Fitting an antibody to the charged face of a DUF2283 protein

A surface rich in charged side chains is an awkward thing to bind. Each charge is comfortable in water, so a binder that covers it must offer something in return. This site, on a DUF2283 domain-containing protein from the TACK group, mixed arginines and lysines with acidic residues and a few nonpolar ones, spread over strands and loops.

The target sequence was: MRVRYDKRHDILYIDVAPGKKARETQPLNDDIFVDLDEEGNIVGIEIWNASENIVEALAEPLIEKVKKSLEKSVMAGKGS

The starting antibody Fv was: VH: EVQLQESGAELMKPGASVKISCKATGYIFTASIMEWIKQRPGHSLEWIGEIFLQKLKTYYNEKVKGKVTFTADASSNTAYMQLSSLTSEDSAVYYCARGGQPFDYWGQGTTLTVSS VL: DIELTQSPATLSVTPGDSVSLSCRASQSIGDDLHWYQQKSHESPRLLIKYATYLMSGIPSRFSGSGSGTDFTLSINSVETEDFGVYFCQQLEGDPYTFGGGTKLDIK

Predicted complex (target, then binder):
């Protein structure tokens, strides 16, 4: 697996199967695409507008983890 | 199946303009990059430039600045390359290719002949 | 511009011979070097990407090696279908560039 950032176009490529030819590309959403070979196996993932999408993708899981930790602390304080 | 189909051969006079088309099927045209490549007889391949189809942003090899214009029509999945002020140096085969990675799919080539 | 120098310009061989084709970059391009085959009257065909990754559908007698400035395409036991011109390409710099090509001919 190989990761490449195209700074000219702001696209992050995740080459899941190096050496496989991408026959078809299917969208997961407006910015995230899955590259498929002739057999339908995933060979790549493309993240367009990567600088914006990478920040959001990293921030959301971290924010949820902090929220859950705070909720546990508040509930433990009330139950004691 | 990914396919790139270019327009037919062109015979042009010096000073004219020509527009070569490249129709794409089998993938998401507007989430792709189209590359354009020139090959003169007995010469290597020369990268002309590319068009980033999501935003219609163009990048040209400085050697062809002012000679070449890229456009696209998303409704017909077709990219275009226009060559202006033609000379005999423009006689070549012109390829479109899918970019964003090494060029994995190529058109069949469009032969342009410029003669007086 | 990053210049790619291919050698030899022409290589004449008999089917069954093993050969190596050279591509040298004028500055380091890491592994951003790709190999194409072009047969007479055909479009180029991608053989190897990122110096070493053989594309699916390409015979295993083809392999690539190198990094930085010096790269090699190897063909073990050349077959008659392998004759044509081989180009290297770099995508590291602006503009993208191709080598001058190596013509693989039958002896």
């Amino acid at each position: 697996m190989r990761v490449r950032y195209d700074k000219r176009h702001d696209i992050l490529y995740i080459d899941v199967a190096p050496g496989k030819k991408a026959r078809e590309t299917q969208p997961l959403n407006d910015d995230i695409f899955v590259d498929l070979d002739e057999e339908g196996n995933i060979v790549g993932i493309e993240i367009w507008n990567a600088s914006e999408n990478i920040v959001e993708a990293l921030a959301e899981p971290l924010i949820e983890k902090v929220k859950k930790s705070l909720e546990k602390s508040v509930m433990a304080g009330k139950g004691s | 199946e990914v396919q790139l189909q270019e327009s037919g051969a062109e015979l042009m006079k010096p000073g004219a303009s020509v527009k070569i088309s490249c129709k794409a099927t089998g993938y998401i045209f507007t989430a792709s990059i189209m590359e354009w490549i020139k090959q003169r007889p007995g010469h290597s391949l020369e990268w002309i430039g590319e068009i980033f189809l999501q935003k219609l942003k163009t990048y040209y090899n400085e050697k062809v600045k002012g000679k070449v214009t890229f456009t696209a029509d998303a409704s017909s999945n077709t990219a275009y390359m226009q060559l202006s002020s033609l000379t005999s140096e423009d006689s070549a085969v012109y390829y479109c290719a899918r970019g964003g990675q090494p060029f994995d799919y190529w058109g069949q080539g469009t032969t342009l002949t410029v003669s007086s | 511009d990053i210049e790619l120098t291919q050698s030899p310009a022409t290589l004449s061989v008999t089917p069954g011979d093993s050969v190596s084709l050279s591509c040298r970059a004028s500055q380091s391009i890491g592994d951003d070097l790709h190999w194409y085959q072009q047969k007479s009257h055909e479009s180029p065909r991608l053989l190897i990407k990122y110096a070493t990754y053989l594309m699916s559908g390409i015979p295993s007698r083809f392999s690539g090696s190198g990094s930085g400035t010096d790269f090699t395409l190897s063909i073990n036991s050349v077959e008659t279908e392998d004759f044509g011109v081989y180009f290297c390409q770099q995508l590291e710099g602006d503009p993208y560039t191709f080598g001058g090509g190596t013509k693989l001919d039958i002896k």

All structures were computed, and whether a change strengthened, weakened or preserved binding was also decided by calculation, without measurement. Numbering runs sequentially along each chain. Antibody residues are marked heavy or light, and unmarked ones belong to the target. Each candidate was built on the best design so far and compared with it, and only improvements were carried forward.

The first candidate combined heavy I33L and light Y50S. The starting design had no reliable placement on the target, so neither old residue had known partners. As a result of these changes, predicted affinity was neither gained nor lost. The placement remained uncertain.

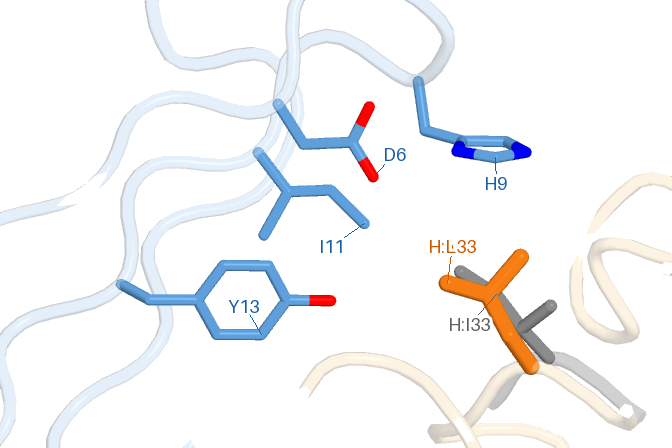
Heavy I33L near target D6, H9, I11 and Y13, with the old side chain gray, the new one orange and target residues blue. Here and below, any dashes link polar atoms that lie close in one sampled model; a bond that most other predictions lack is treated as absent in the text.

Next came heavy S32L with light D32N, Y50E and S56D, again without trustworthy contacts to start from. Modeling suggested that the binder gained affinity, and all four were kept. Light E50 formed salt bridges with R2 and R4, despite the like charge of D15 nearby, and light D56 made a backbone-to-backbone hydrogen bond with G19. Heavy L32 grazed W48, while light N32 found no lasting partner. Matching the arginines with an acid plausibly helped, though no change could be credited alone.

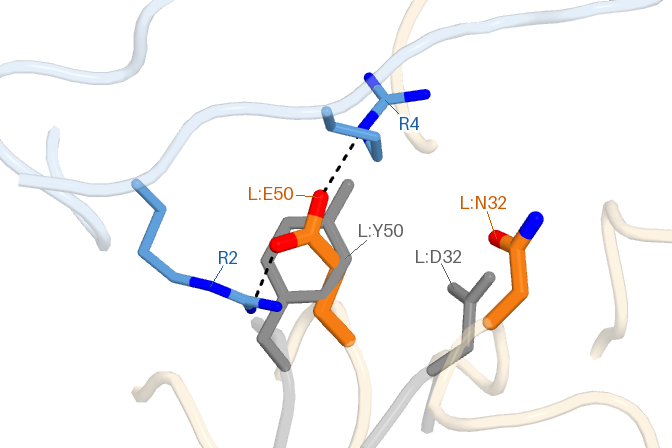
Light Y50E and D32N, with target R2 and R4.

Light Y96I replaced a CDR-L3 tyrosine that lay against R8 and hydrogen-bonded to it. In this binder, the change did not alter predicted binding. Isoleucine still touched R8, but the hydrogen bond went, as did the salt bridge from light D94 to R8. Neither seemed essential here.

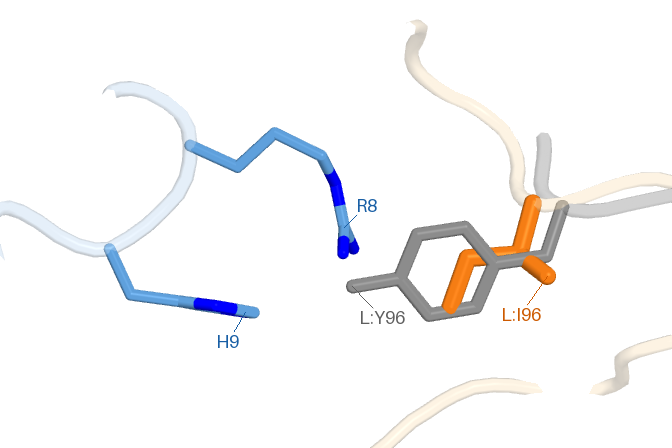
Light Y96I, with target R8 and H9.

Another candidate carried heavy Y59D and G100L with light Y53R and G93L. Heavy Y59 and light G93 had brushed R8, the backbone of heavy G100 had hydrogen-bonded to R4 and Y13, and light Y53 had rested on R2 and P18. Relative to the best design so far, this was a predicted equivalent. Heavy D59 paired with R8, and heavy L100 traded the hydrogen bonds for contact with I11 and E46. Light R53 put positive charge beside R2, and light L93 sat idle. Gains and costs may have cancelled.

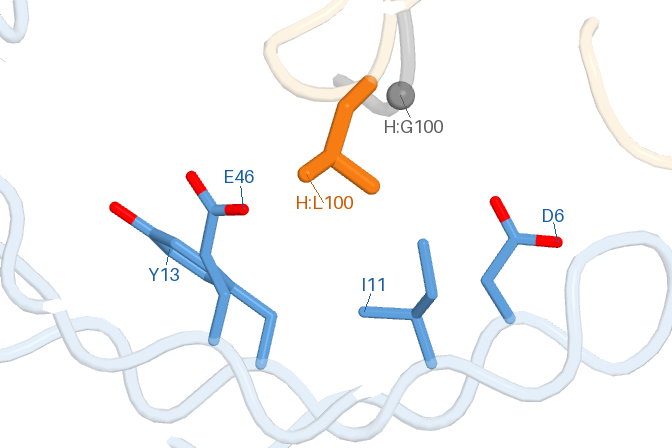
Heavy G100L, with target D6, I11, Y13 and E46.

Heavy D104E and Y105D altered the end of CDR-H3. Both old residues had touched K21, the aspartate also bonding to it through its backbone, and the tyrosine had hydrogen-bonded to R23. The pair seemed not to matter for computed binding. Heavy D105 made a salt bridge with K21 while heavy E104 only skimmed A22, so the new ion pair perhaps just replaced what was lost.

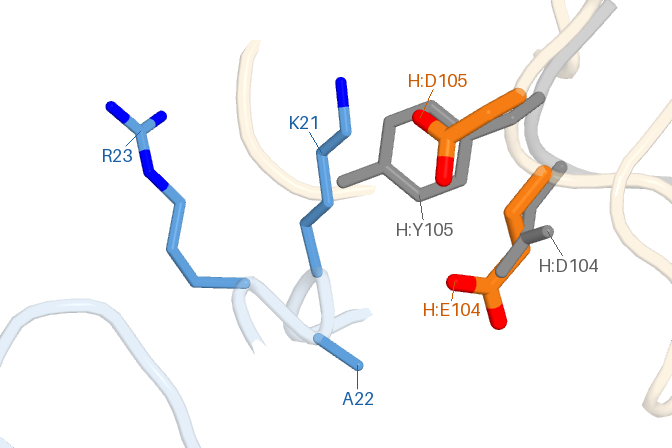
Heavy D104E and Y105D, with target K21, A22 and R23.

Heavy I28V, E50L and F52Y then came with light L54N. Heavy I28 had covered T25, Q26 and P27, heavy E50 had held R8 by a salt bridge and H9 by a hydrogen bond, heavy F52 had leaned on H9 and W48, and light L54 had grazed G19. All told, this variant was predicted to bind more weakly. It no longer had a dependable placement. Losing the glutamate was a natural suspect, since leucine can make neither polar bond, but it was not tested separately.

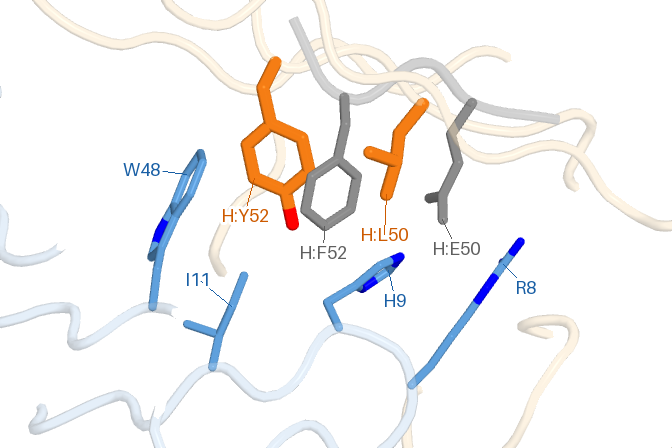
Heavy F52Y and E50L, with target R8, H9, I11 and W48.

Heavy F52N, on its own, removed the CDR-H2 ring that lay against H9 and W48. As a result, a great deal of predicted affinity was gained, and the change was kept. Asparagine hydrogen-bonded to H9. Elsewhere, heavy I28 reached F33, heavy I33 reached I11 and heavy Y27 bonded to E46, although light E50 lost its salt bridge with R4. A small amide probably suited the histidine and let the neighboring loop settle against nonpolar surface.

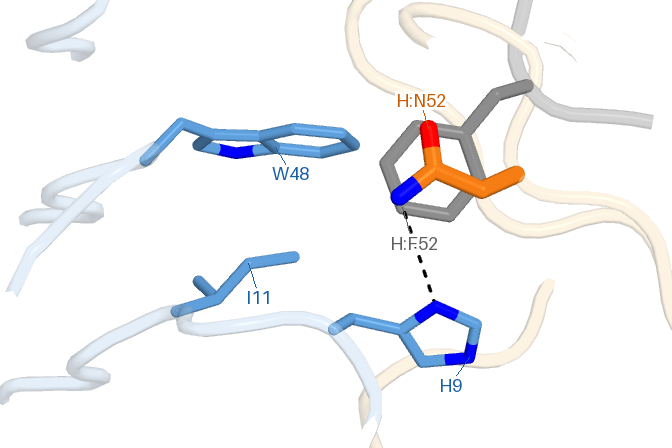
Heavy F52N, with target H9, I11 and W48.

Heavy Q101T and Y105I followed in CDR-H3, where the glutamine had just reached R4 and the tyrosine had lain against K21. Modeling suggested that the binder gained affinity, so both were retained. Heavy T101 nestled against Y13, while heavy I105 made no persistent contact. Heavy Q54 gained a hydrogen bond to D31, and light D56 now touched K21. The compact threonine may have fitted the strand surface better, though the two changes were not separated.

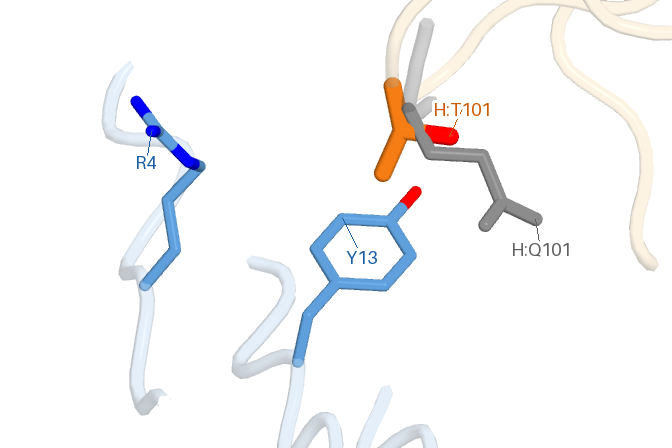
Heavy Q101T, with target R4 and Y13.

The next candidate paired heavy N52L with light D56W. The asparagine had bonded to H9, and the aspartate had bonded to the G19 backbone while lying along K20 and K21. In this binder, the changes reduced predicted binding. Leucine touched H9 and W48 much as phenylalanine had, and heavy I33 lost I11. Tryptophan touched G19 and K21 without the backbone bond. At both positions, bulk seemed a poor substitute for a hydrogen bond.

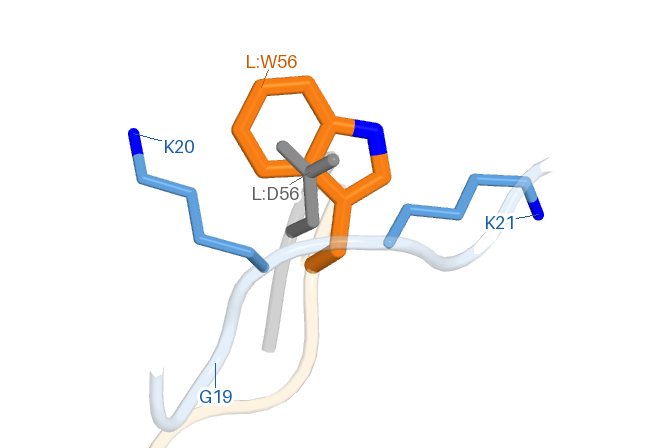
Light D56W, with target G19, K20 and K21.

Heavy L32S restored the starting serine, together with heavy P102G. The leucine had only grazed W48, and the proline had no regular partner. Relative to the best design so far, this made a better predicted binder, and both changes stayed. Serine also grazed W48, and glycine stayed out of contact. Light N32 came to rest on R4, while heavy Y27 lost T25 and E46. These contacts did not explain the gain, which might have reflected a more flexible CDR-H3.

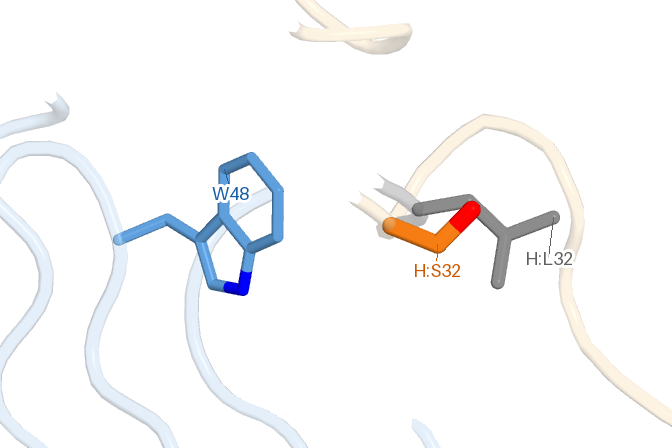
Heavy L32S, with target W48.

Light Y53I swapped a CDR-L2 tyrosine that rested on R2 and P18. It seemed not to matter for modeled binding. Isoleucine covered the same residues, suggesting that an aromatic ring was unnecessary there.

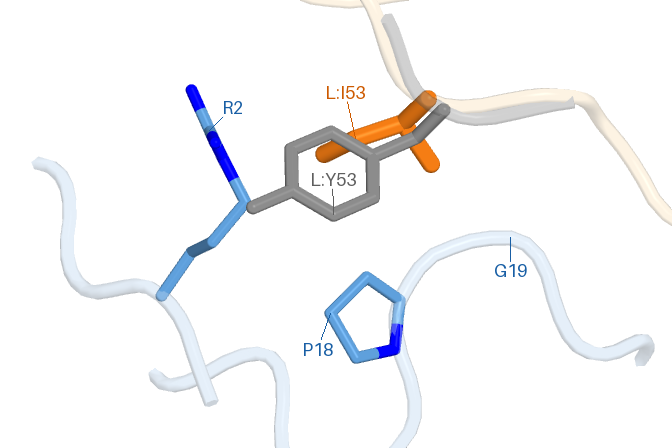
Light Y53I, with target R2, P18 and G19.

Heavy K55T came with light D56K. Heavy K55 had hydrogen-bonded to N49, and light D56 had bonded to the backbones of G19 and K21 while touching both loop lysines. All told, the variant was predicted to bind far more weakly. Heavy T55 lost N49, and light K56 kept only a contact with K21. Putting a lysine beside K20 and K21 probably added repulsion to the lost bonds, though the heavy change may have shared the blame.

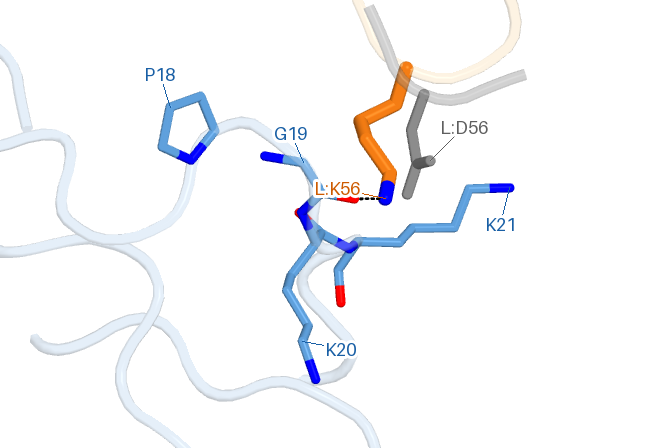
Light D56K, with target P18, G19, K20 and K21.

Light D56I and D94G removed the aspartate on the G19 to K21 loop and the one that formed a salt bridge with R8. As a result, predicted affinity was lost. Light I56 merely touched K21, light G94 offered R8 a backbone hydrogen bond, and heavy I33 slipped off I11 and W48. Giving up negative charge beside basic residues was a likely cost.

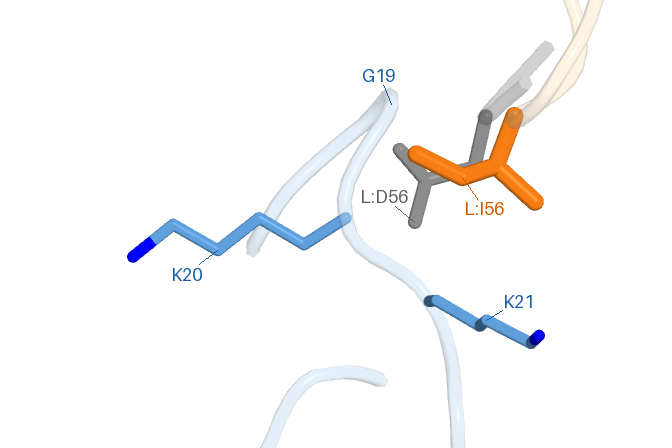
Light D56I, with target G19, K20 and K21.

Light E50Y, alone, returned the starting tyrosine to a position that was salt-bridged to R2 and R4 and close to D15. Modeling suggested that the binder lost affinity. The ring lay against both arginines, and light D31 lost its own bridge to R4. New hydrogen bonds, including heavy T101 to D15, did not compensate. Pairing with the arginines evidently outweighed any repulsion from D15.

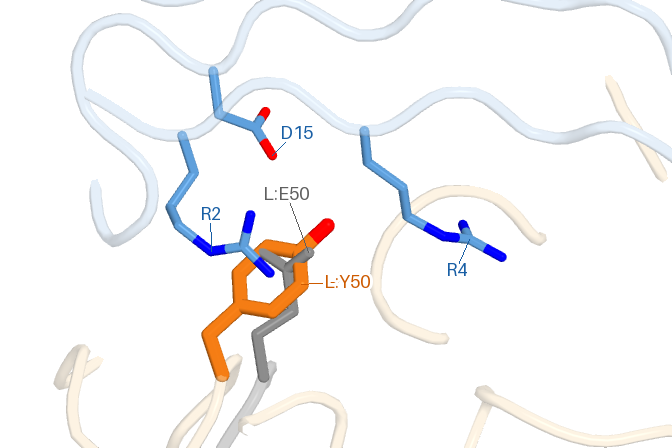
Light E50Y, with target R2, R4 and D15.

Light M55H replaced a methionine that lay against G19. In this binder, it reduced predicted binding. Histidine made no stable contact, light D56 lost its backbone bond to G19, and light K49 left P18. The flexible methionine probably helped seat CDR-L2 against that loop.

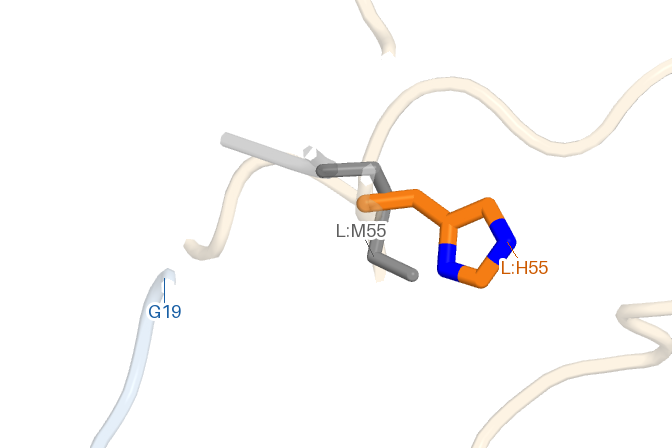
Light M55H, with target G19.

Light Y96V revisited a tyrosine that by now only brushed R8. Relative to the best design so far, it gave an equivalent binder in the model. Valine fell out of contact, and as with isoleucine, the position appeared to contribute little.

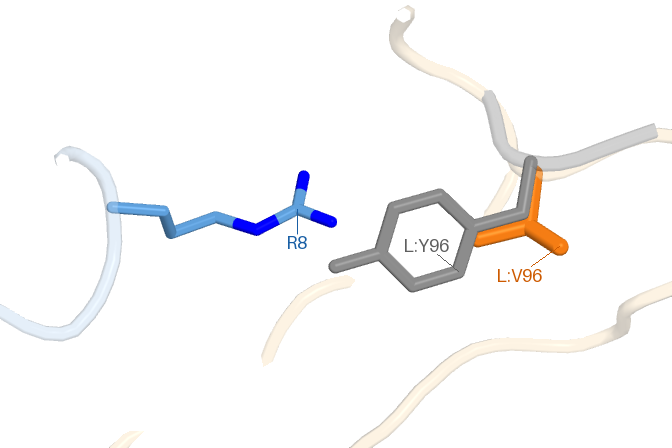
Light Y96V, with target R8.

Light N32K, Y53T, L54I and D56S arrived together. In that order, the old residues had touched R4, rested on R2 and P18, skimmed P18 and G19, and gripped G19 to K21. The set seemed to hurt predicted binding. Light T53 hydrogen-bonded to R2, and light I54 still skimmed G19. Light S56 kept the G19 bond but not the one to K21, while light K32 sat against the like-charged R4. Light D31 also lost its bridge to R2. A poorer charge match was a plausible cause.

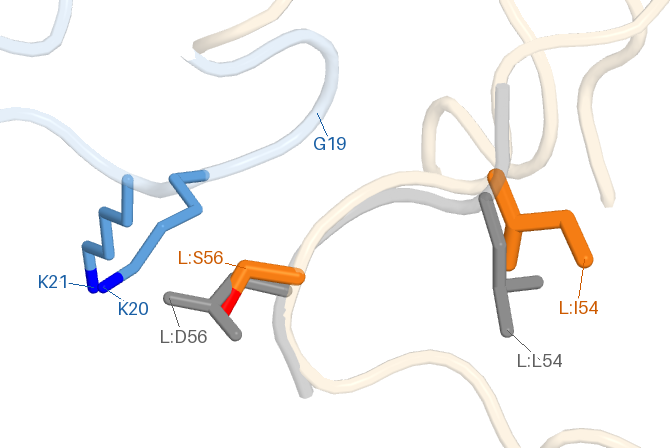
Light D56S and L54I, with target G19, K20 and K21.

Heavy N52G and Y59F were combined with light K49Q and Y53F. Heavy N52 had bonded to H9, and heavy Y59 had covered R8 and H9. Light K49, in the framework, had paired with D15 and touched P18, and light Y53 had rested on R2 and P18. All told, the variant was expected to bind more weakly. Both phenylalanines preserved the old contacts, but the glycine and glutamine only grazed their partners. The missing hydrogen bond and salt bridge were the likelier causes.

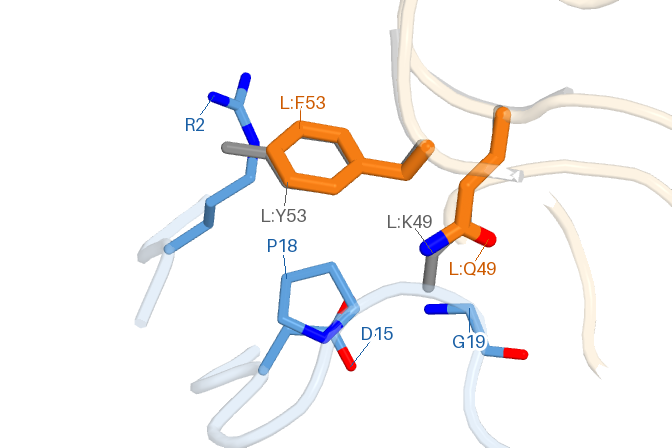
Light K49Q and Y53F, with target R2, D15, P18 and G19.

The best design overall was the one reached with heavy L32S and P102G. It differed from the start by heavy F52N, Q101T, P102G and Y105I and light D32N, Y50E and S56D. It was predicted to bind far better than the start, with a confidently modeled interface.

Its sequence was: VH: EVQLQESGAELMKPGASVKISCKATGYIFTASIMEWIKQRPGHSLEWIGEINLQKLKTYYNEKVKGKVTFTADASSNTAYMQLSSLTSEDSAVYYCARGGTGFDIWGQGTTLTVSS VL: DIELTQSPATLSVTPGDSVSLSCRASQSIGDNLHWYQQKSHESPRLLIKEATYLMDGIPSRFSGSGSGTDFTLSINSVETEDFGVYFCQQLEGDPYTFGGGTKLDIK

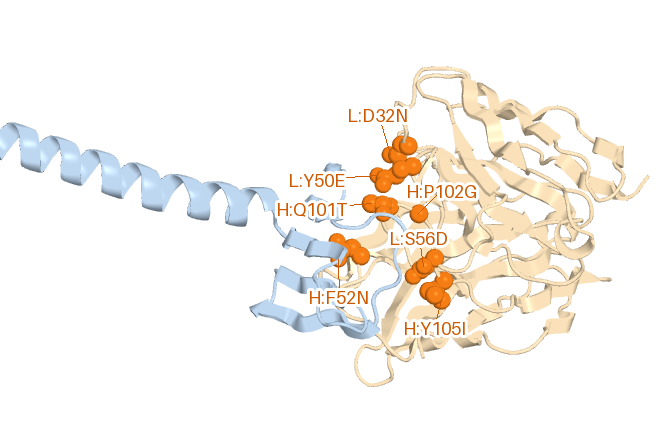
The final complex, with the target pale blue, the binder pale orange and side chains that differ from the start as orange spheres.

For this target, the predictions favored acids facing the arginines: light E50 and D31 at R2 and R4, and heavy E50 and light D94 at R8. Light K49 answered D15. They favored a small polar residue at heavy 52, asparagine bonding to H9, with heavy Q54 and K55 bonding around D31 and N49. The G19 to K21 loop was best served by methionine at light 55 and aspartate at light 56. Close packing came from heavy I28 on P27 and F33, heavy I33 on I11 and W48, and heavy T101 on Y13, while light 53 and 96 tolerated aliphatic replacements.

The predictions argued against bulky hydrophobic residues at heavy 52, tyrosine at light 50 and histidine at light 55. Less directly, since other changes came with them, they also disfavored lysines beside the target's basic residues and any replacement tried for light D56.